# Antibody substitutions against an Erysipelotrichaceae sporulation protein

The starting design is an antibody Fv modelled against a sporulation protein from Erysipelotrichaceae, or possibly one domain of it.

Target: MLSIENNKIMMEHYTELVSVTSSFVSVRFKDYKLHVSGKDLKILALEATEIYMAGKLESIEFVYEK

Starting design: VH: QVQLVQSGAEVKKPGSSVKVSCKASGGTFRRYIISWVRQAPGQGLEWMGWILPVFDYTNYAQKFQGRVIITADESSNTAYMELNSLKSEDTAVYYCAKILTVPSWGEGFYLHYALDIWGQGTMVTVSS VL: DIVLTQTPLSLPVSLGDQASISCRSSQSLLYSGISNSLHWYLQKPGQSPKLLIYKASDRFSGVPDRFSGSGSGTDFTLKISRVEAEDLGVYFCSQNDEDYKITFGAGTKLELK

Modelled complex:
């Protein structure tokens, strides 16, 4: 599950946080990766089943193949 | 049950540095946000900064930017706070504390950062 | 930085009294239109602070119901309905802002008359 509002993203049911930089975040889910691109990207909370992040979001890409 | 245990008291000279450790037991250290807060004798609490260990993700109070370095070692479940160029006004008890993150939902979310678990504190005395 | 102003700085009481402690913020702490990012701690003599109230009014686990928090926006109050000896110490409010920086109030010392 993905919730996006006001330059904030909550991601639920992730399996792995693949990479985090101030401009790029990659998160693995069961069937895809989510690639978030932007500026000043920050992880605000990292829970067992949920990731909360914020920043100036520029693009979000669903990647279904490796 | 999460517990935070800090290194022992230190006596330092002006101009030197101090590095205080905060070892976590219980829970999943790489997901914790560990905050550092100091308290000068007879004074209030002063936030210094926090770290999310998973990627060395830090946030510092403006007052301490450039003098404080907060780090973490996931292999030992330990966070560190290093304060450089010590002055007598840096004499204080230094606490580490875990942030409890609490979401609120309305028009999007907002996270509340409360400090739910505190270390026992480390007295650092700076005197000539 | 957001400034938190606590009043009074010292509050003398007798056991069994009601006590009321104020925290005023230099700007609104009401985020997302629904909740306030204002938290309360008690530091007993010789101890680390302990969380009492978060989000202005939510009691932390194990905190007695004689403690209650209220307020919204810039003005917040912590009330103790019947002060007990174990309630003596210094009370701090804190906040986190939109950049997730934290500040504290100067503290209110709850002490016996």
């Amino acid at each position: 599950m993905l919730s996006i509002e006001n330059n904030k993203i909550m991601m639920e049911h992730y399996t792995e946080l693949v990479s985090v930089t101030s401009s790029f975040v990659s998160v693995r889910f069961k069937d895809y990766k989510l690639h978030v691109s932007g500026k000043d990207l920050k992880i605000l909370a990292l829970e067992a089943t949920e990731i909360y992040m914020a920043g100036k979001l520029e693009s979000i890409e669903f990647v279904y193949e490796k | 049950q999460v517990q935070l245990v800090q290194s022992g008291a230190e006596v330092k000279k002006p101009g030197s540095s101090v590095k205080v450790s905060c070892k976590a037991s219980g829970g999943t250290f790489r997901r914790y946000i560990i905050s550092w807060v100091r308290q000068a004798p007879g004074q209030g609490l002063e936030w210094m900064g926090w770290i999310l260990p998973v990627f060395d993700y830090t946030n510092y109070a403006q007052k301490f930017q450039g003098r404080v370095i907060i780090t973490a070692d996931e292999s030992s479940n330990t966070a560190y706070m290093e304060l450089n160029s010590l002055k007598s006004e840096d004499t204080a008890v230094y606490y580490c504390a875990k942030i409890l993150t609490v979401p609120s939902w309305g028009e999007g979310f907002y996270l509340h950062y409360a400090l739910d678990i505190w270390g026992q504190g480390t007295m650092v005395t700076v005197s000539s | 930085d957001i400034v938190l102003t606590q009043t009074p700085l010292s509050l003398p009481v007798s056991l069994g009294d009601q006590a009321s402690i104020s925290c005023r913020s230099s700007q609104s702490l009401l985020y997302s239109g629904i909740s306030n990012s204002l938290h309360w701690y008690l530091q007993k003599p010789g101890q680390s602070p302990k969380l009492l109230i978060y989000k202005a009014s939510d009691r932390f686990s194990g905190v007695p119901d004689r403690f209650s928090g209220s307020g919204s926006g810039t003005d917040f109050t912590l009330k103790i309905s019947r002060v007990e000896a174990e309630d003596l110490g210094v009370y701090f409010c804190s906040q986190n802002d939109e950049d997730y920086k934290i500040t504290f109030g100067a503290g209110t010392k709850l002490e016996l008359k």

Every structure and outcome here is a computed prediction, and none comes from an assay. Numbering is sequential along each chain, and binder residues are marked VH or VL.

The Fv sits mainly on the target's strands. In CDR-H3, VH Phe109 lies against target Lys8, Ile9, Met10, Leu44 and Tyr52, with VH Pro103, Trp105 and Leu111 also gathered around Tyr52. CDR-H2 covers target Leu17, Val20, Lys42 and Ile43, while CDR-H1 and CDR-L3 contribute VH Arg31 and VL Tyr100.

Each trial is compared with the working design, the best so far. Substitutions carry forward only when they improve on it.

## Trial 1: VH G108D/Y110S

G108D/Y110S is expected to hurt badly. In CDR-H3, VH Gly108 makes a backbone hydrogen bond to target Glu5, and VH Tyr110 grazes Lys8. The variant cannot be placed reliably on the target. Aspartate may restrict the loop and repel Glu5, although the lost tyrosine could also matter.

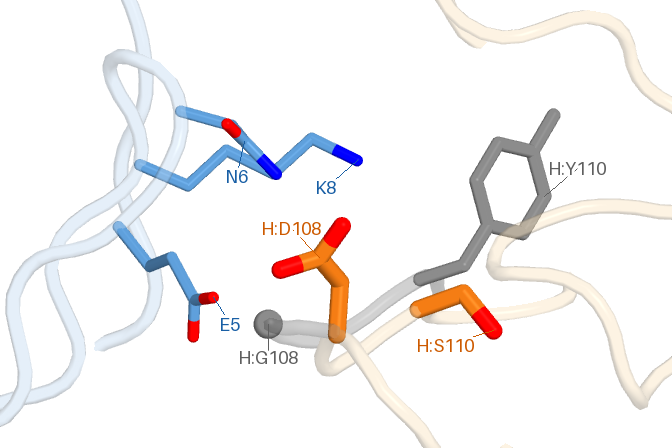
VH G108D/Y110S is overlaid on the earlier pose near target Glu5, Asn6 and Lys8, with old side chains gray, new ones orange and target residues blue. These views use one predicted model apiece and draw its polar contacts as dashes; a bond that most other predictions lack is treated as absent in the text.

## Trial 2: VH R31A/I33L

A large loss is predicted for R31A/I33L, both in CDR-H1. VH Arg31 rests against target Leu46, Glu47 and Ala48, while VH Ile33 only brushes Leu44. No dependable pose remains. Alanine gives up both reach and a positive charge near Glu47, a plausible cost that cannot be separated from the leucine's effect.

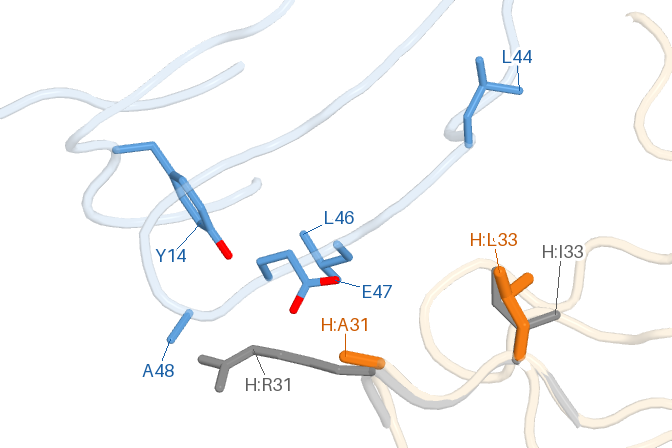
VH R31A/I33L is overlaid on the earlier pose near target Leu44, Leu46, Glu47 and Ala48.

## Trial 3: VH Y57R/L111F

Y57R/L111F is expected to hurt severely. VH Tyr57 in CDR-H2 lies along target Lys42, and VH Leu111 fits against Leu44, Ala45 and Tyr52. The variant's placement is uncertain. Arginine would bring like charges together, and phenylalanine may be too bulky for the leucine's space.

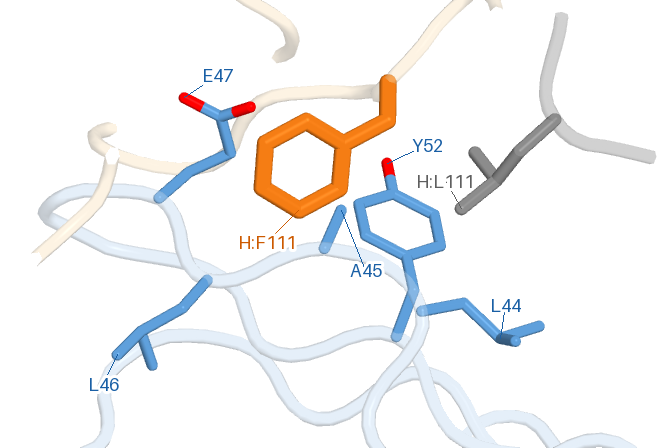
VH L111F is overlaid on the earlier pose near target Leu44, Ala45 and Tyr52.

## Trial 4: VH F55M and VL Y100V

F55M with Y100V should also hurt greatly. VH Phe55 in CDR-H2 covers target Leu17 and Val20, and VL Tyr100 meets Leu44. Both replacements are hydrophobic, yet no convincing complex forms in the model, suggesting that hydrophobicity alone is insufficient at one or both sites.

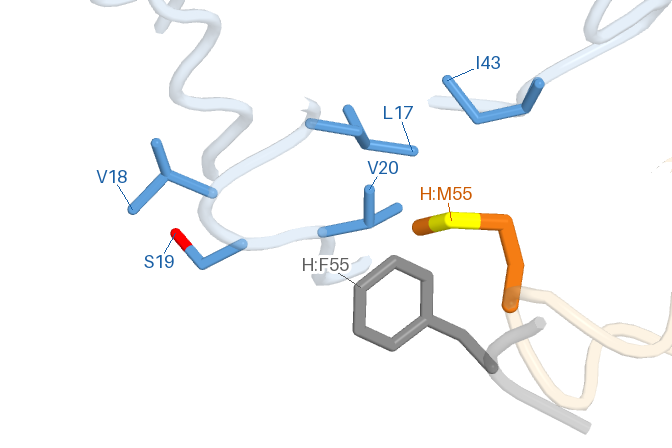
VH F55M is overlaid on the earlier pose near target Leu17, Val20 and Ile43.

## Trial 5: VH G108D and VL Y100R

The prediction for G108D with Y100R is a steep decline. The variant has no reliable pose, so neither the VH Gly108 bond to target Glu5 nor the VL Tyr100 contact with Leu44 can be followed. Aspartate again approaches an acidic residue, and arginine brings charge to a nonpolar one. This second setback involving G108D casts suspicion on it without isolating it.

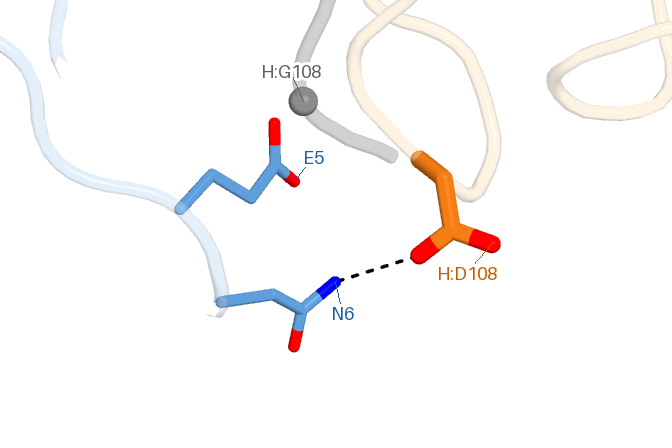
VH G108D is shown with target Glu5 and Asn6.

## Trial 6: VH R31S/Y57R

R31S/Y57R is expected to hurt considerably. Serine is probably too short to span target Leu46 to Ala48 as VH Arg31 does, and arginine again replaces the VH tyrosine beside Lys42. The model finds no trustworthy arrangement. Both changes echo earlier losses, so either could be responsible.

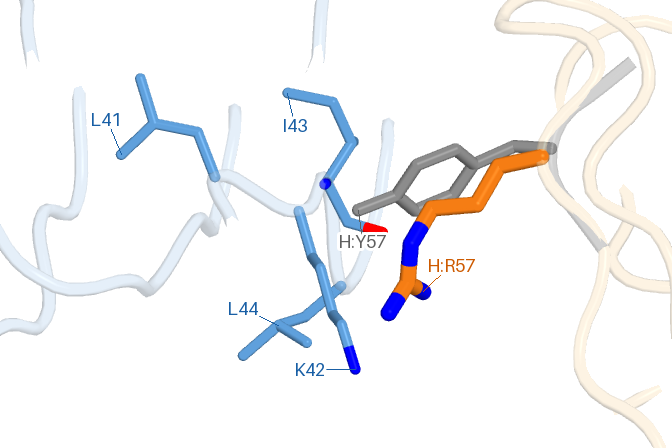
VH Y57R is overlaid on the earlier pose near target Lys42, Ile43 and Leu44.

## Trial 7: VH L111Q/Y113P

A heavy loss is expected from L111Q/Y113P. Glutamine puts a polar amide where VH Leu111 meets target Leu44, Ala45 and Tyr52. Proline removes the VH Tyr113 side chain, which hydrogen-bonds to the Leu44 backbone, and may bend CDR-H3. The resulting pose is too uncertain to interpret.

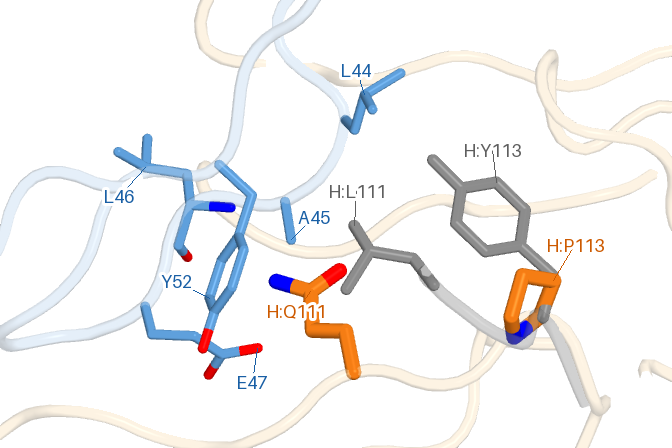
VH L111Q/Y113P is overlaid on the earlier pose near target Leu44, Ala45 and Tyr52.

## Trial 8: VH F109W/L111I

F109W/L111I is expected to help, and it becomes the working design. VH Trp109 keeps the backbone hydrogen bond to target Lys8 and the packing against Lys8, Ile9, Leu44 and Tyr52, while trading Met10 for Met53. VH Ile111 retains Ala45 and Tyr52 but releases Leu44. Nearby, VH Trp105 gains a hydrogen bond to Tyr52.

A larger ring beside a differently branched aliphatic residue may fit this largely nonpolar surface more closely. The credit belongs to the pair.

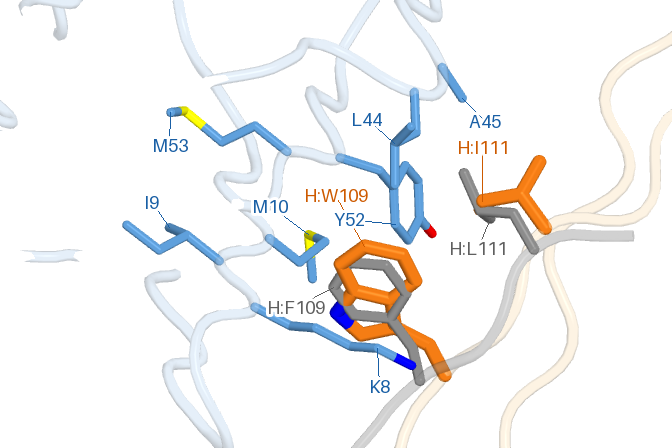
VH F109W/L111I is shown with target Lys8, Met10, Leu44, Ala45, Tyr52 and Met53.

## Trial 9: VH F55I and VL D99I

F55I with D99I is expected to hurt sharply. In the working design, VH Phe55 now touches target Ser19 and Val20, while VL Asp99 in CDR-L3 has no lasting target contact. The variant lacks a credible pose. Isoleucine may fit poorly at VH 55, or losing the aspartate may disturb the Fv's own loops.

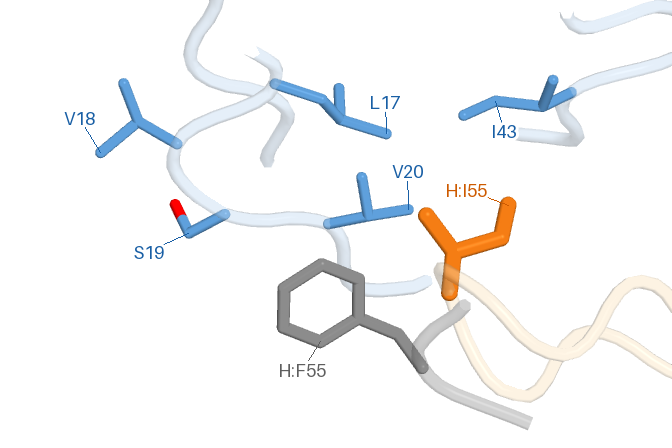
VH F55I is overlaid on the earlier pose near target Leu17, Ser19 and Val20.

## Trial 10: VH T101N/P103I

T101N/P103I should hurt substantially. Like the threonine, VH Asn101 touches target Ala45 and hydrogen-bonds to Glu47, and VH Ile103 keeps the proline's contact with Tyr52. VH Ile111 even gains Leu44, but VH Trp105 loses its hydrogen bond to Tyr52. Proline may help hold CDR-H3 in shape, though these modest contact changes do not fully explain so large a loss.

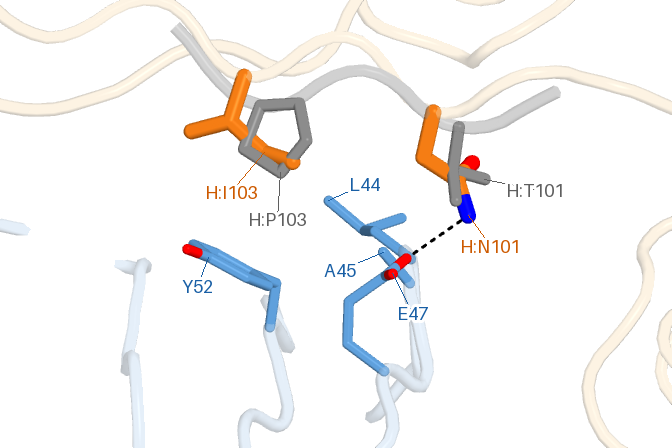
VH T101N/P103I is shown with target Leu44, Ala45, Glu47 and Tyr52.

## Trial 11: VH F55Q/Y57Q

F55Q/Y57Q is predicted to help, and both glutamines join the working design. Where phenylalanine touched target Ser19 and Val20, VH Gln55 lies against Val20 and Lys42 and hydrogen-bonds to the backbone of Thr21, Leu41 and Ile43. VH Gln57 preserves the tyrosine's contact with Lys42 and adds a bond to the Ile43 backbone.

This patch of loop and strand apparently offers accessible backbone groups. Glutamine can both donate and accept hydrogen bonds there without adding charge beside Lys42. That would fit the poorer results with methionine, isoleucine and arginine, although each came with another substitution.

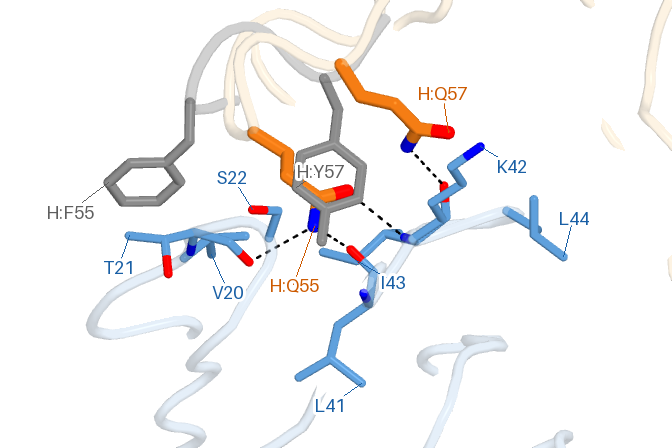
VH F55Q/Y57Q is shown with target Val20, Thr21, Leu41, Lys42 and Ile43.

## Trial 12: VH T101H and VL Y100S

T101H with Y100S is expected to hurt a great deal. VH His101 maintains the threonine's contacts with target Ala45 and Glu47, but VL Ser100 scarcely reaches Leu44. VH Gln55 also loses its Thr21 bond and Lys42 packing. Removing the tyrosine may loosen the interface, or the larger histidine may strain it.

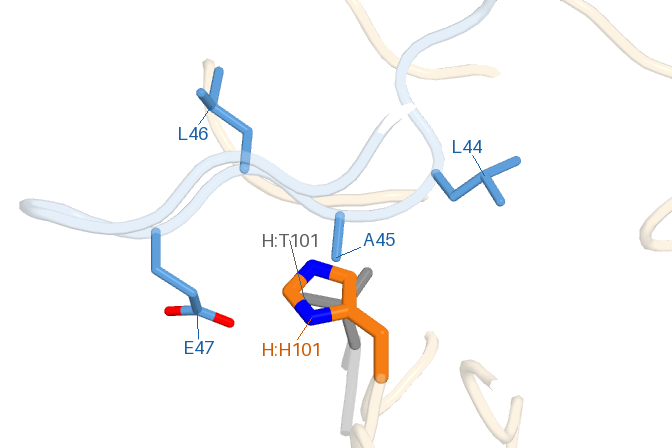
VH T101H is shown with target Leu44, Ala45 and Glu47.

## Trial 13: VH L52S/W105F

The expected effect of L52S/W105F is a major loss. VH Leu52 in CDR-H2 rests on target Ile43, while VH Trp105 contacts Met10 and Tyr52 and hydrogen-bonds to the latter. Neither replacement holds a stable contact, and the Fv shifts. VH Val54 leaves Leu17, VH Gln57 loses its Ile43 bond and VH Trp109 leaves Met53. Shrinking two supports at once may unseat their neighbours.

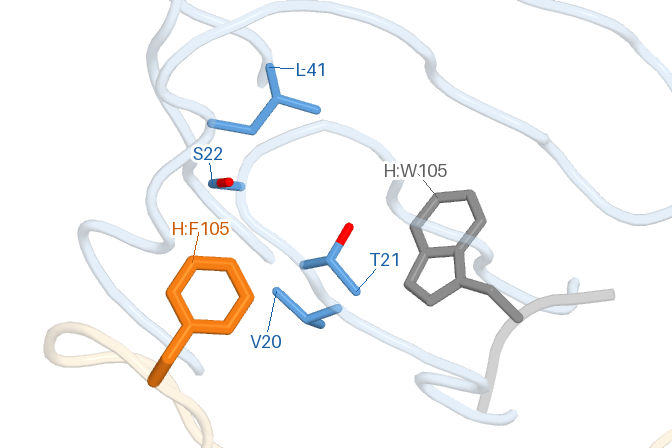
VH W105F is shown near target Val20, Thr21, Ser22 and Leu41, with the old binder overlaid on the new pose.

## Trial 14: VH V54I/W105F

V54I/W105F is expected to make little difference, so the working design stands. In CDR-H2, VH Ile54 keeps the valine's contact with target Leu17 and adds Leu46. VH Phe105 still meets Tyr52 but loses Met10 and the hydrogen bond. Either the changes offset each other or both are mild. Since W105F is tolerated here, L52S is the likelier source of the previous loss.

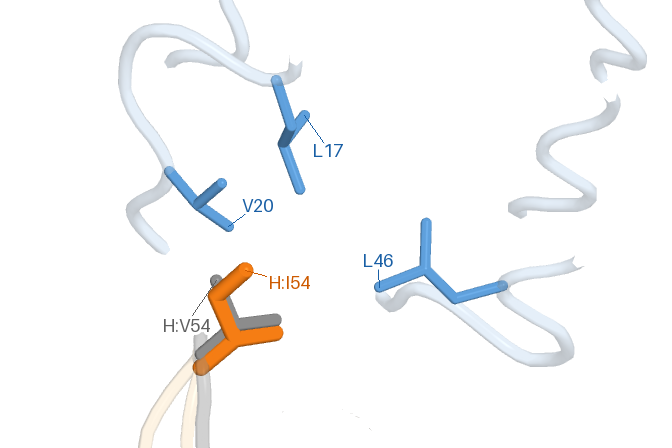
VH V54I is shown with target Leu17, Val20 and Leu46.

## Trial 15: VH L52W and VL Y100F

L52W with Y100F is predicted to hurt severely. VH Leu52 and VL Tyr100 meet the adjacent target residues Ile43 and Leu44, and the variant cannot be positioned with confidence. Tryptophan may crowd Ile43. Phenylalanine removes only a hydroxyl, but it cannot be assumed harmless.

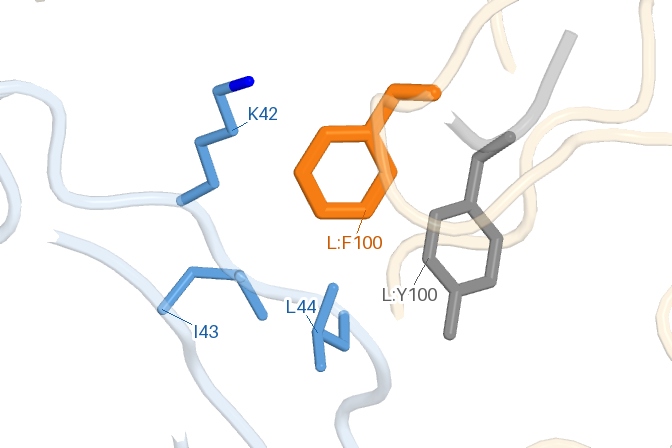
VL Y100F is shown with target Lys42, Ile43 and Leu44.

## Trial 16: VH R31Y/P103G

R31Y/P103G is expected to hurt, though more moderately. VH Tyr31 preserves the contact with target Leu46, the only one the arginine still makes, but VH Gly103 no longer holds against Tyr52. The pose moves, separating VH Gln55 from Lys42 and VH Trp109 from Met53. As in trial 10, VH Trp105 loses its Tyr52 bond, again suggesting that proline organizes the loop.

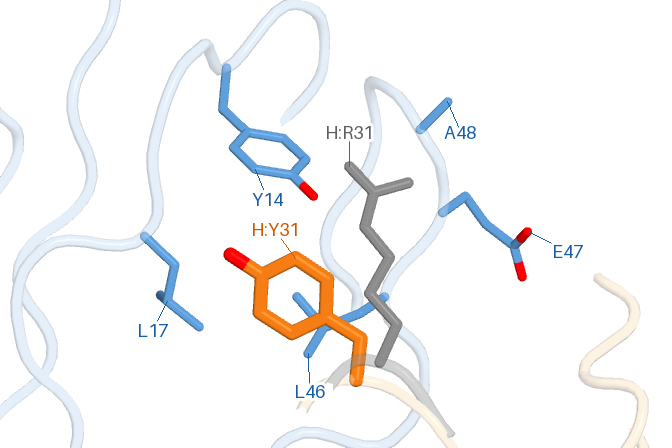
VH R31Y is shown with target Leu46, Glu47 and Ala48.

## The final design

The best design carries VH F55Q/Y57Q/F109W/L111I, from trials 8 and 11. It is predicted to be far better than the start, and its interface is modelled with confidence.

Final design: VH: QVQLVQSGAEVKKPGSSVKVSCKASGGTFRRYIISWVRQAPGQGLEWMGWILPVQDQTNYAQKFQGRVIITADESSNTAYMELNSLKSEDTAVYYCAKILTVPSWGEGWYIHYALDIWGQGTMVTVSS VL: DIVLTQTPLSLPVSLGDQASISCRSSQSLLYSGISNSLHWYLQKPGQSPKLLIYKASDRFSGVPDRFSGSGSGTDFTLKISRVEAEDLGVYFCSQNDEDYKITFGAGTKLELK

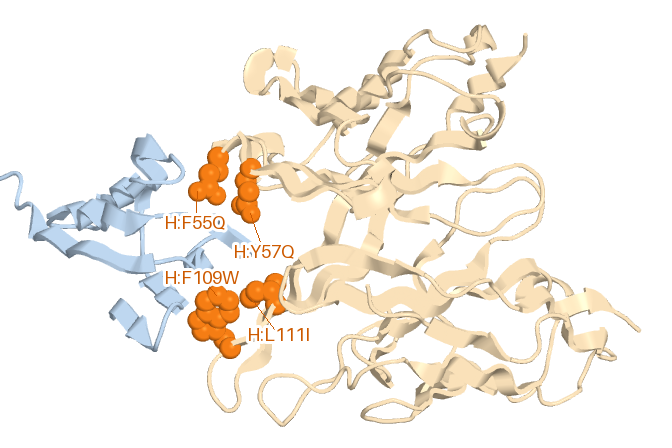
The final complex shows the target in pale blue, the binder in pale orange and the substituted side chains as orange spheres.

## What this target wants from a binder

The predictions favor close nonpolar packing around target Leu44, Ala45 and Tyr52. Tryptophan at VH 109 and isoleucine at VH 111 serve this surface together, supported by VH Pro103, an aromatic residue at VH 105 and VL Tyr100. Medium aliphatic side chains suit VH 52, against Ile43, and VH 54, against Leu17, while VH Arg31 covers Leu46.

Around that core, the models favor neutral hydrogen-bonding groups. Glutamines at VH 55 and 57 engage the target backbone at Thr21, Leu41 and Ile43, VH Tyr113 bonds to the Leu44 backbone, and VH Thr101 bonds to Glu47.

Because substitutions come in pairs, the warnings are provisional. The predictions argue against positive charge beside target Lys42, negative charge beside Glu5, a polar or aromatic residue at VH 111, and much smaller or larger residues at VH 52. They also discourage shortening VH Arg31 or replacing VH Thr101, VH Pro103 or VL Tyr100.